The target is a TatD family deoxyribonuclease from an unclassified Cenarchaeum.

Target sequence: MKQTTPLYDAHIHLSDAHYSPHMEYILRGMDATNMVACCVSTNLEDSINTIQLSRMSPRVLPFVGIHPQFADTDDIQHISDIIHNQEIVGVGEMGLDPTYSVDMKTQKALFTTQLDMAEELNLPVSIHSRKSLDMILDILTSYSCRSLLHWFDGNKSNLRRAMDMGLYVSYGPLSVYASDKKRLLSLTHLDRLLIETDGPVSFSGCFCHMPAQLGFLPSVAFVAAEAFRYSYADMIEQLHSNMKSYLCNYLK

Starting minibinder: MTKEQKKMFKKYMKAAKKFQKDVKKKRKKLADGDDDDGGKTPTEKLADYVSLVMKLVKKLKKENGELSYEQLEFIIGDEYVYNVLLN

All structures and outcomes here are computational predictions, and none has been tested in the lab.

The first mutant carries P42Y in binder helix 2, and its predicted binding is much weaker than that of the starting design. The proline rests against the target's F222 and E226, whereas the tyrosine version cannot be placed reliably on the target. A bulky ring probably does not fit where the compact proline sits.

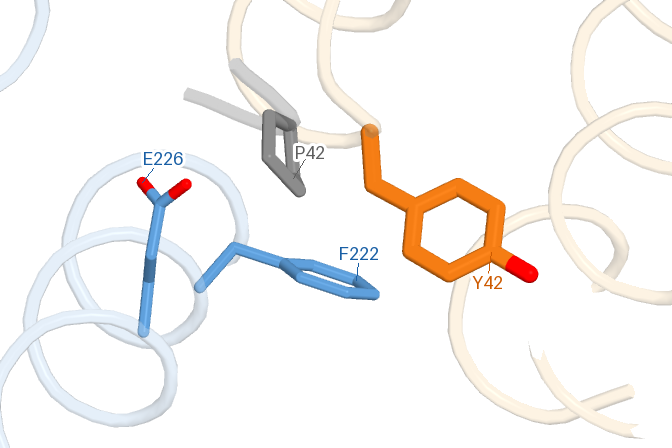
P42Y beside target F222 and E226, with the old side chain in gray, the new one in orange and target residues in blue. Here and below, any dashes link polar atoms that lie close in one sampled model; only those that persist from model to model count as bonds in the text.

L46N, also in helix 2, weakens predicted binding sharply. The leucine lies against target V176, S219 and F222, and with asparagine no dependable binding arrangement emerges. A polar amide is presumably a poor partner for this largely nonpolar patch.

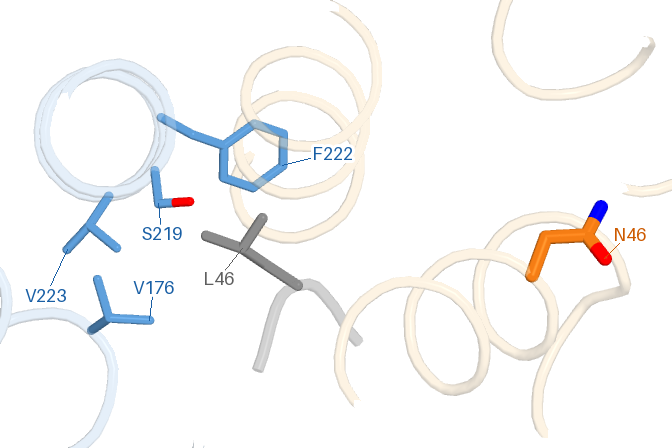
L46N laid onto the earlier design's pose, with target V176, S219, F222 and V223.

Pairing L46K with L72N gives far weaker predicted binding, and the binder's placement is again uncertain. Binder L72, in helix 3, only grazes target Q213, so burying a charge at position 46 is the likelier problem, though the two effects cannot be separated.

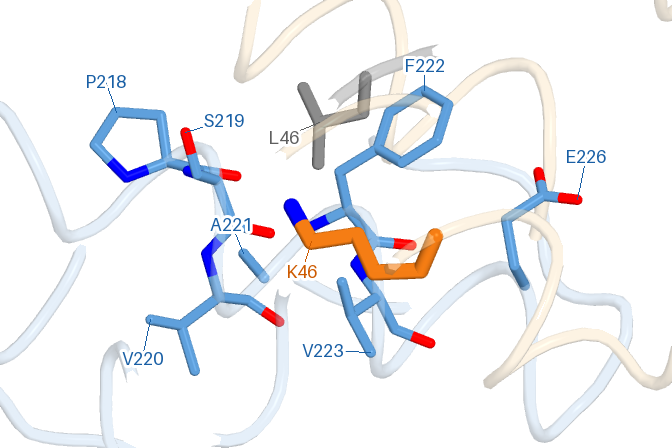
L46K superimposed on the earlier design's pose, near target P218, S219, F222, V223 and E226.

With K58I and G77S together, predicted binding is essentially unchanged, and the starting design remains the parent sequence. K58, in helix 2, touches target C208 and M210 and hydrogen bonds to the C208 backbone. Isoleucine keeps only the packing against C208. In helix 3, serine skims target T33 just as glycine does, while elsewhere binder L46 loses target V176. These losses appear tolerable, at least in this combination.

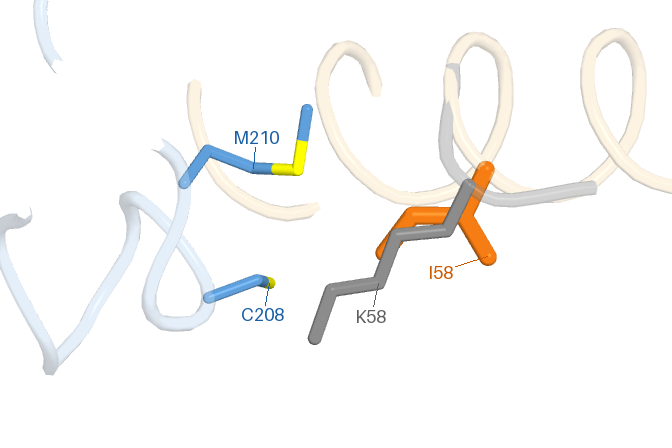
K58I next to target C208 and M210.

The mutant combining R27F and M54I is predicted to bind more weakly. Phenylalanine cannot replace the salt bridge from R27 in helix 1 to target E226. In helix 2, isoleucine retains methionine's contacts with target F207, C208 and M210 but misses F216. The binder also shifts, and its F19 and V23 leave target F222. Either substitution could be responsible.

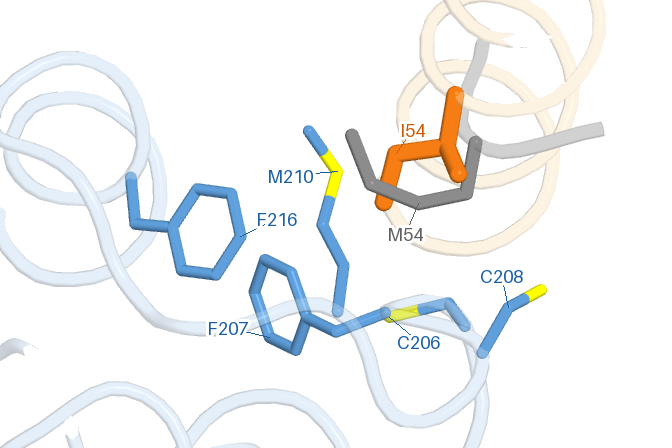
M54I among target C206, F207, C208, M210 and F216.

For Y80S in helix 3, predicted binding is weaker. Neither side chain touches the target consistently, so the effect may be indirect. The binder gains hydrogen bonds from T43 to target E226 and a salt bridge from E70 to target R28. However, its R27 loses the bridge to target E226, and its V23 and T43 part from target F222 and V223, respectively.

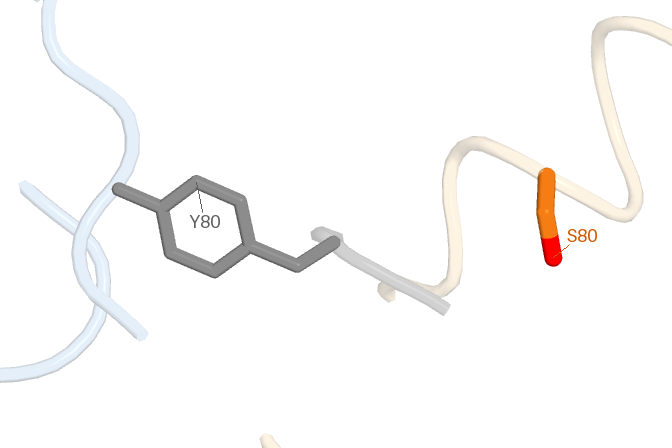
Y80S with the old binder laid onto the new pose and no target residue close enough to draw.

R27L on its own weakens predicted binding. As with R27F, the salt bridge to target E226 disappears and binder F19 and V23 come away from target F222. New hydrogen bonds from binder T43 to target E226 apparently do not compensate. Both hydrophobic replacements suggest that the charge pair helps hold helix 1 against the target.

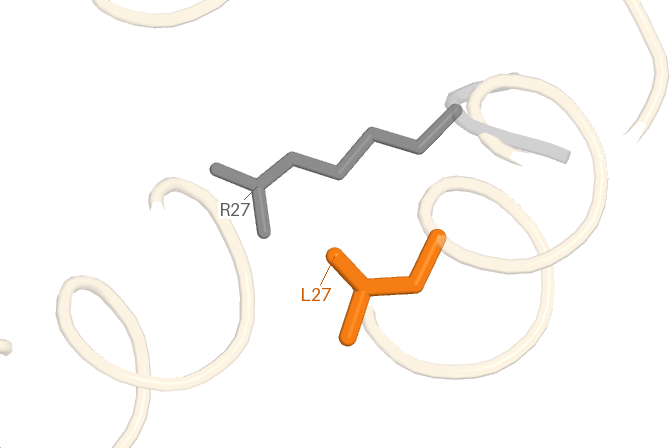
R27L with the old binder superimposed on the new pose and no target residue within drawing range.

E70W, in helix 3, makes predicted binding much stronger, and this mutant becomes the parent sequence. The glutamate has no lasting partner, while tryptophan nestles against target H22, Y25, I26 and Q213. Its broad ring probably buries surface that the glutamate leaves unused. The binder also repositions: its Y69 hydrogen bonds to target Q213, and its Y80 hydrogen bonds to target S219 and replaces binder Y82 against target P218.

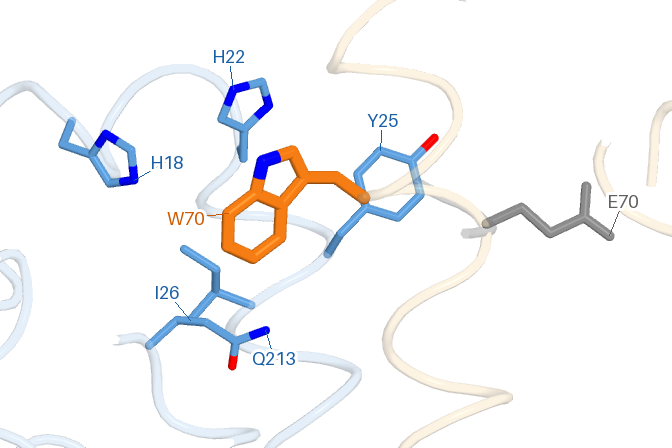
E70W with target H18, H22, Y25, I26 and Q213, the old binder laid onto the new pose.

G77P leaves predicted binding weaker than the new parent sequence's. A marginal contact with target T33 gives way to an equally faint one with G215. Binder Y80 loses its hydrogen bond to target S219, and binder L85 leaves target P218. Since serine seems tolerated here in the earlier double mutant, proline's backbone constraint may be disturbing this stretch of helix 3.

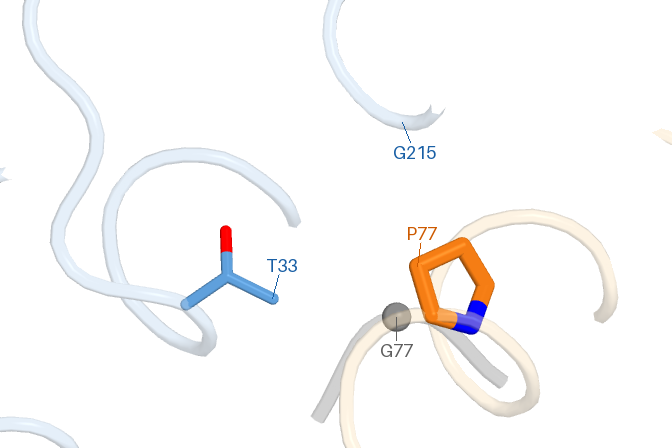
G77P near target T33 and G215.

Predicted binding is also weaker with Q71Y in helix 3. Both glutamine and tyrosine lean on target Y25, so the larger ring finds no additional partner. Binder Y82 loses touch with target K2, but the contacts offer no clear explanation.

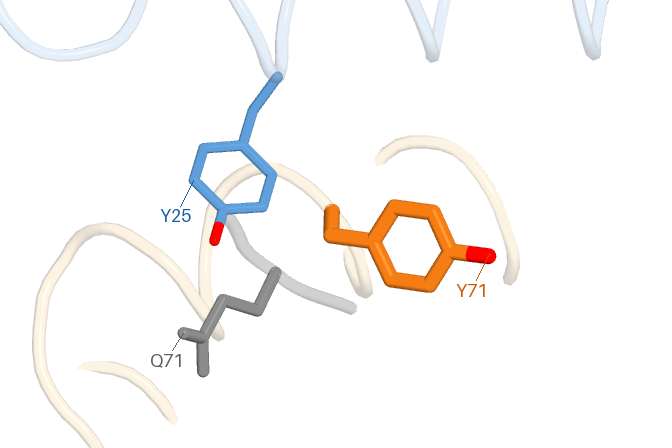
Q71Y alongside target Y25.

The Y69M mutant has much weaker predicted binding. Tyrosine at this helix 3 position hydrogen bonds to target Q213, while methionine makes no persistent contact. Farther off, binder T43 separates from target V223 and E226, and the bond between binder Y80 and target S219 breaks. The tyrosine may therefore help orient the whole binder.

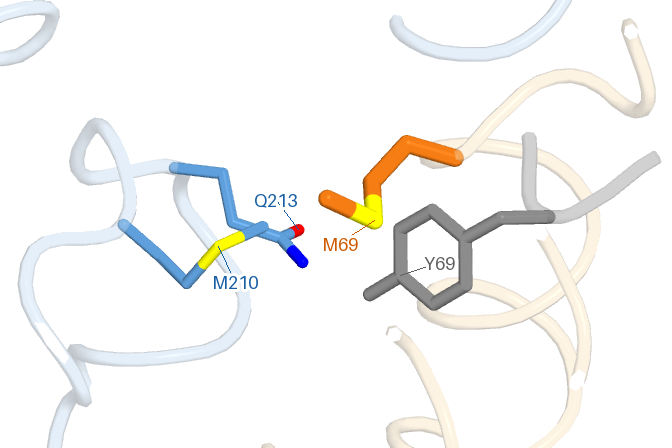
Y69M with target M210 and Q213.

Introducing S51K and F74P together strengthens predicted binding, and both join E70W in the parent sequence. In helix 2, the longer lysine keeps serine's contact with target C206 and extends to C208. In helix 3, proline sits against target Y25, R28 and G29, where phenylalanine only brushes Y25, G29 and A32. Binder E66 and Y82 also pick up target H22 and T33, respectively. A compact ring may suit the surface around a target glycine, but neither substitution is tested alone.

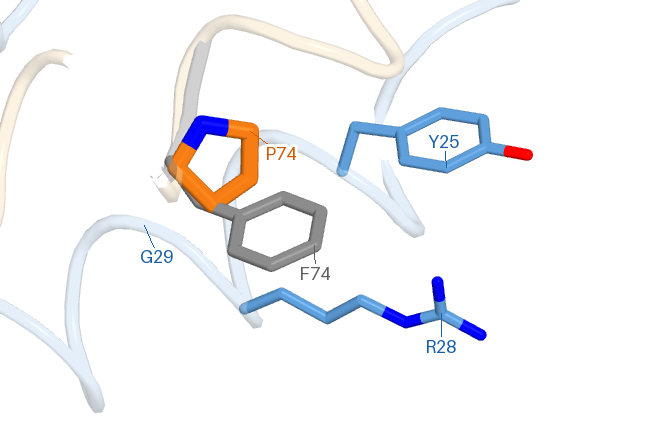
F74P beside target Y25, R28 and G29.

On that background, E66F in helix 3 produces much weaker predicted binding. The glutamate touches target H22, but phenylalanine finds no stable partner. Neighboring binder residues are affected too: L67 loses target Y25, W70 loses target H22, and Y69 trades its hydrogen bond to target Q213 for contact with G215. The ring seems to unsettle this part of the interface.

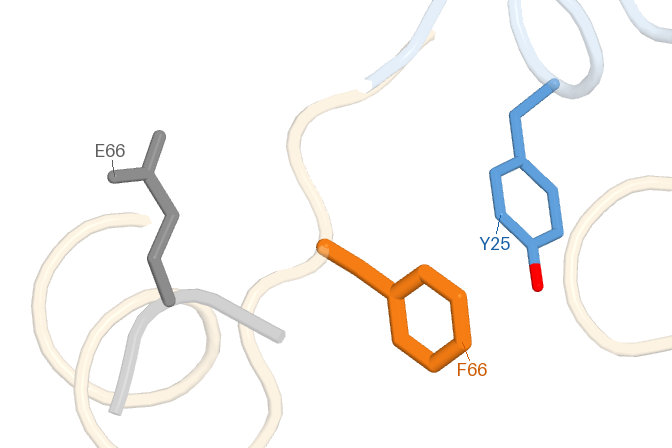
E66F and target Y25, with the old binder laid onto the new pose.

A47V plus W70Y is predicted to bind more weakly than the parent sequence. Valine in helix 2 adds target V176 to alanine's contact with C206. Tyrosine keeps target H22, I26 and Q213, gains Y19 and hydrogen bonds to H18, but gives up Y25. Binder K51 and K58 also stop packing against target C208. Tryptophan's larger face may fit better, although the valine could equally be the cause.

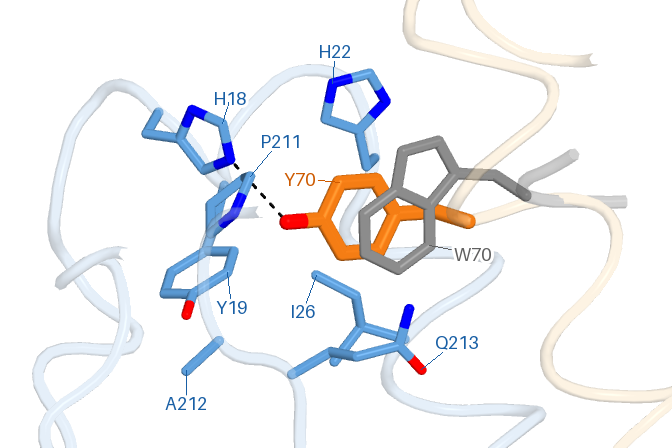
W70Y surrounded by target H18, Y19, H22, I26 and Q213.

With D78S in helix 3, predicted binding becomes far weaker. In the parent sequence, the aspartate forms a salt bridge with target K2, whereas the neutral serine merely skims T33. Losing that charge pair is the simplest explanation, and the changes spread: binder K51 and K58 lose their packing against target C208, and binder E66 leaves target H22.

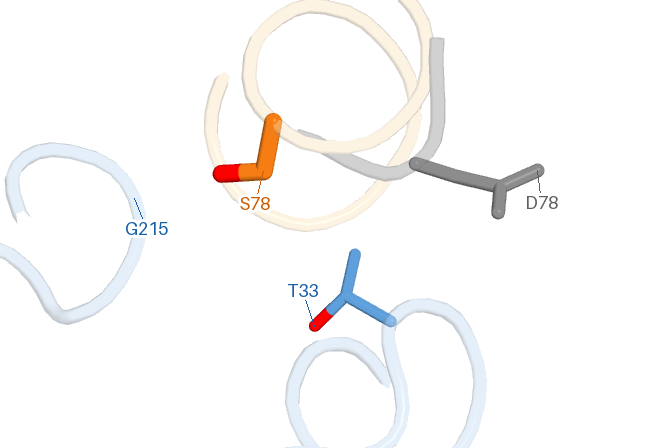
D78S near target T33 and G215, with the old binder superimposed on the new pose.

L46M greatly weakens predicted binding. Methionine keeps leucine's contacts with target S219 and F222 and also reaches V176, but the binder moves. Its Y69 exchanges the hydrogen bond to target Q213 for one to the P211 backbone, and its T43 and K51 lose target V223 and C208, respectively. Taken with the asparagine and lysine mutants, this suggests that the site needs leucine's shape as well as its hydrophobicity.

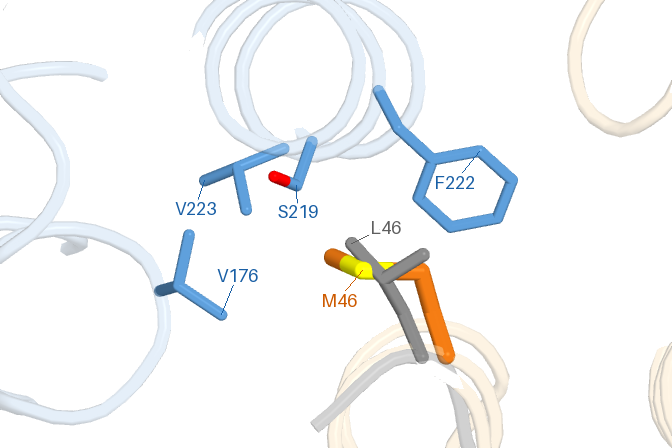
L46M among target V176, S219, F222 and V223.

L67K in helix 3 gives stronger predicted binding and is carried forward. Leucine rests on target Y25, while lysine only brushes H22 and Y25. Binder V23 gains target F222 and binder K61 gains target M210, as binder E66 and P74 lose target H22 and Y25, respectively. A flexible, water-compatible side chain may let the binder settle better, but the local contacts do not explain the gain.

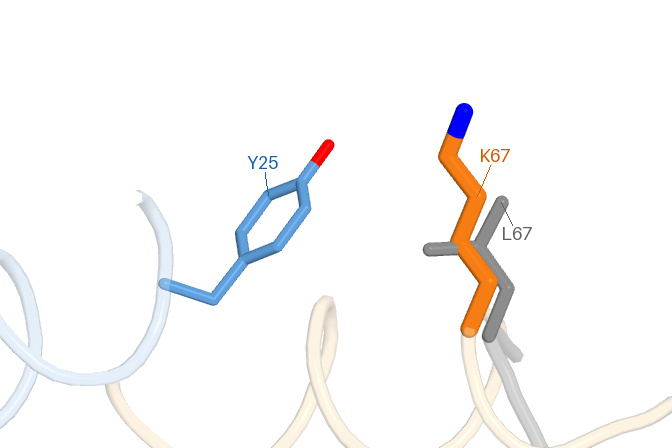
L67K next to target Y25.

The best design overall carries S51K, L67K, E70W and F74P. Its predicted binding is much stronger than the starting design's, and its interface is modelled with confidence.

Final sequence: MTKEQKKMFKKYMKAAKKFQKDVKKKRKKLADGDDDDGGKTPTEKLADYVKLVMKLVKKLKKENGEKSYWQLEPIIGDEYVYNVLLN

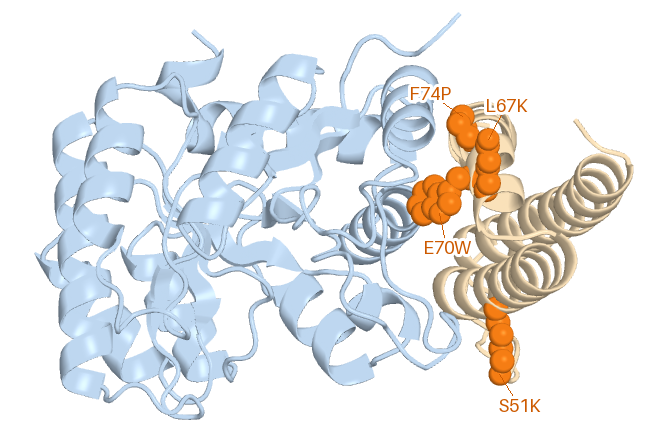
The whole final complex, with the target in pale blue, the binder in pale orange and side chains that differ from the start as orange spheres.

For this target, the predictions favor closely fitted nonpolar side chains around its F222: leucine at binder position 46 and compact proline at 42, supported by binder F19 and V23. Binder V50, K51, M54 and K58 cover the target loop around C206 to M210. Along helix 3, the clearest gain comes from tryptophan at 70, facing target H22, Y25, I26 and Q213, accompanied by tyrosines at binder positions 69 and 80 that hydrogen bond to target Q213 and S219. Complementary charges are favored too, with binder R27 opposite target E226 and binder D78 opposite target K2. Lysine is preferred to leucine at binder position 67, and binder K51 and P74 are supported as a pair.

The predictions argue against polar, charged or differently shaped side chains at binder position 46, proline at 77, and removing the salt bridges or tyrosine hydrogen bonds. They also disfavor the aromatic rings tried at binder positions 27, 42, 66 and 71. Extra bulk seems to help only where it reaches unused target surface without dislodging the interactions that hold the binder in place.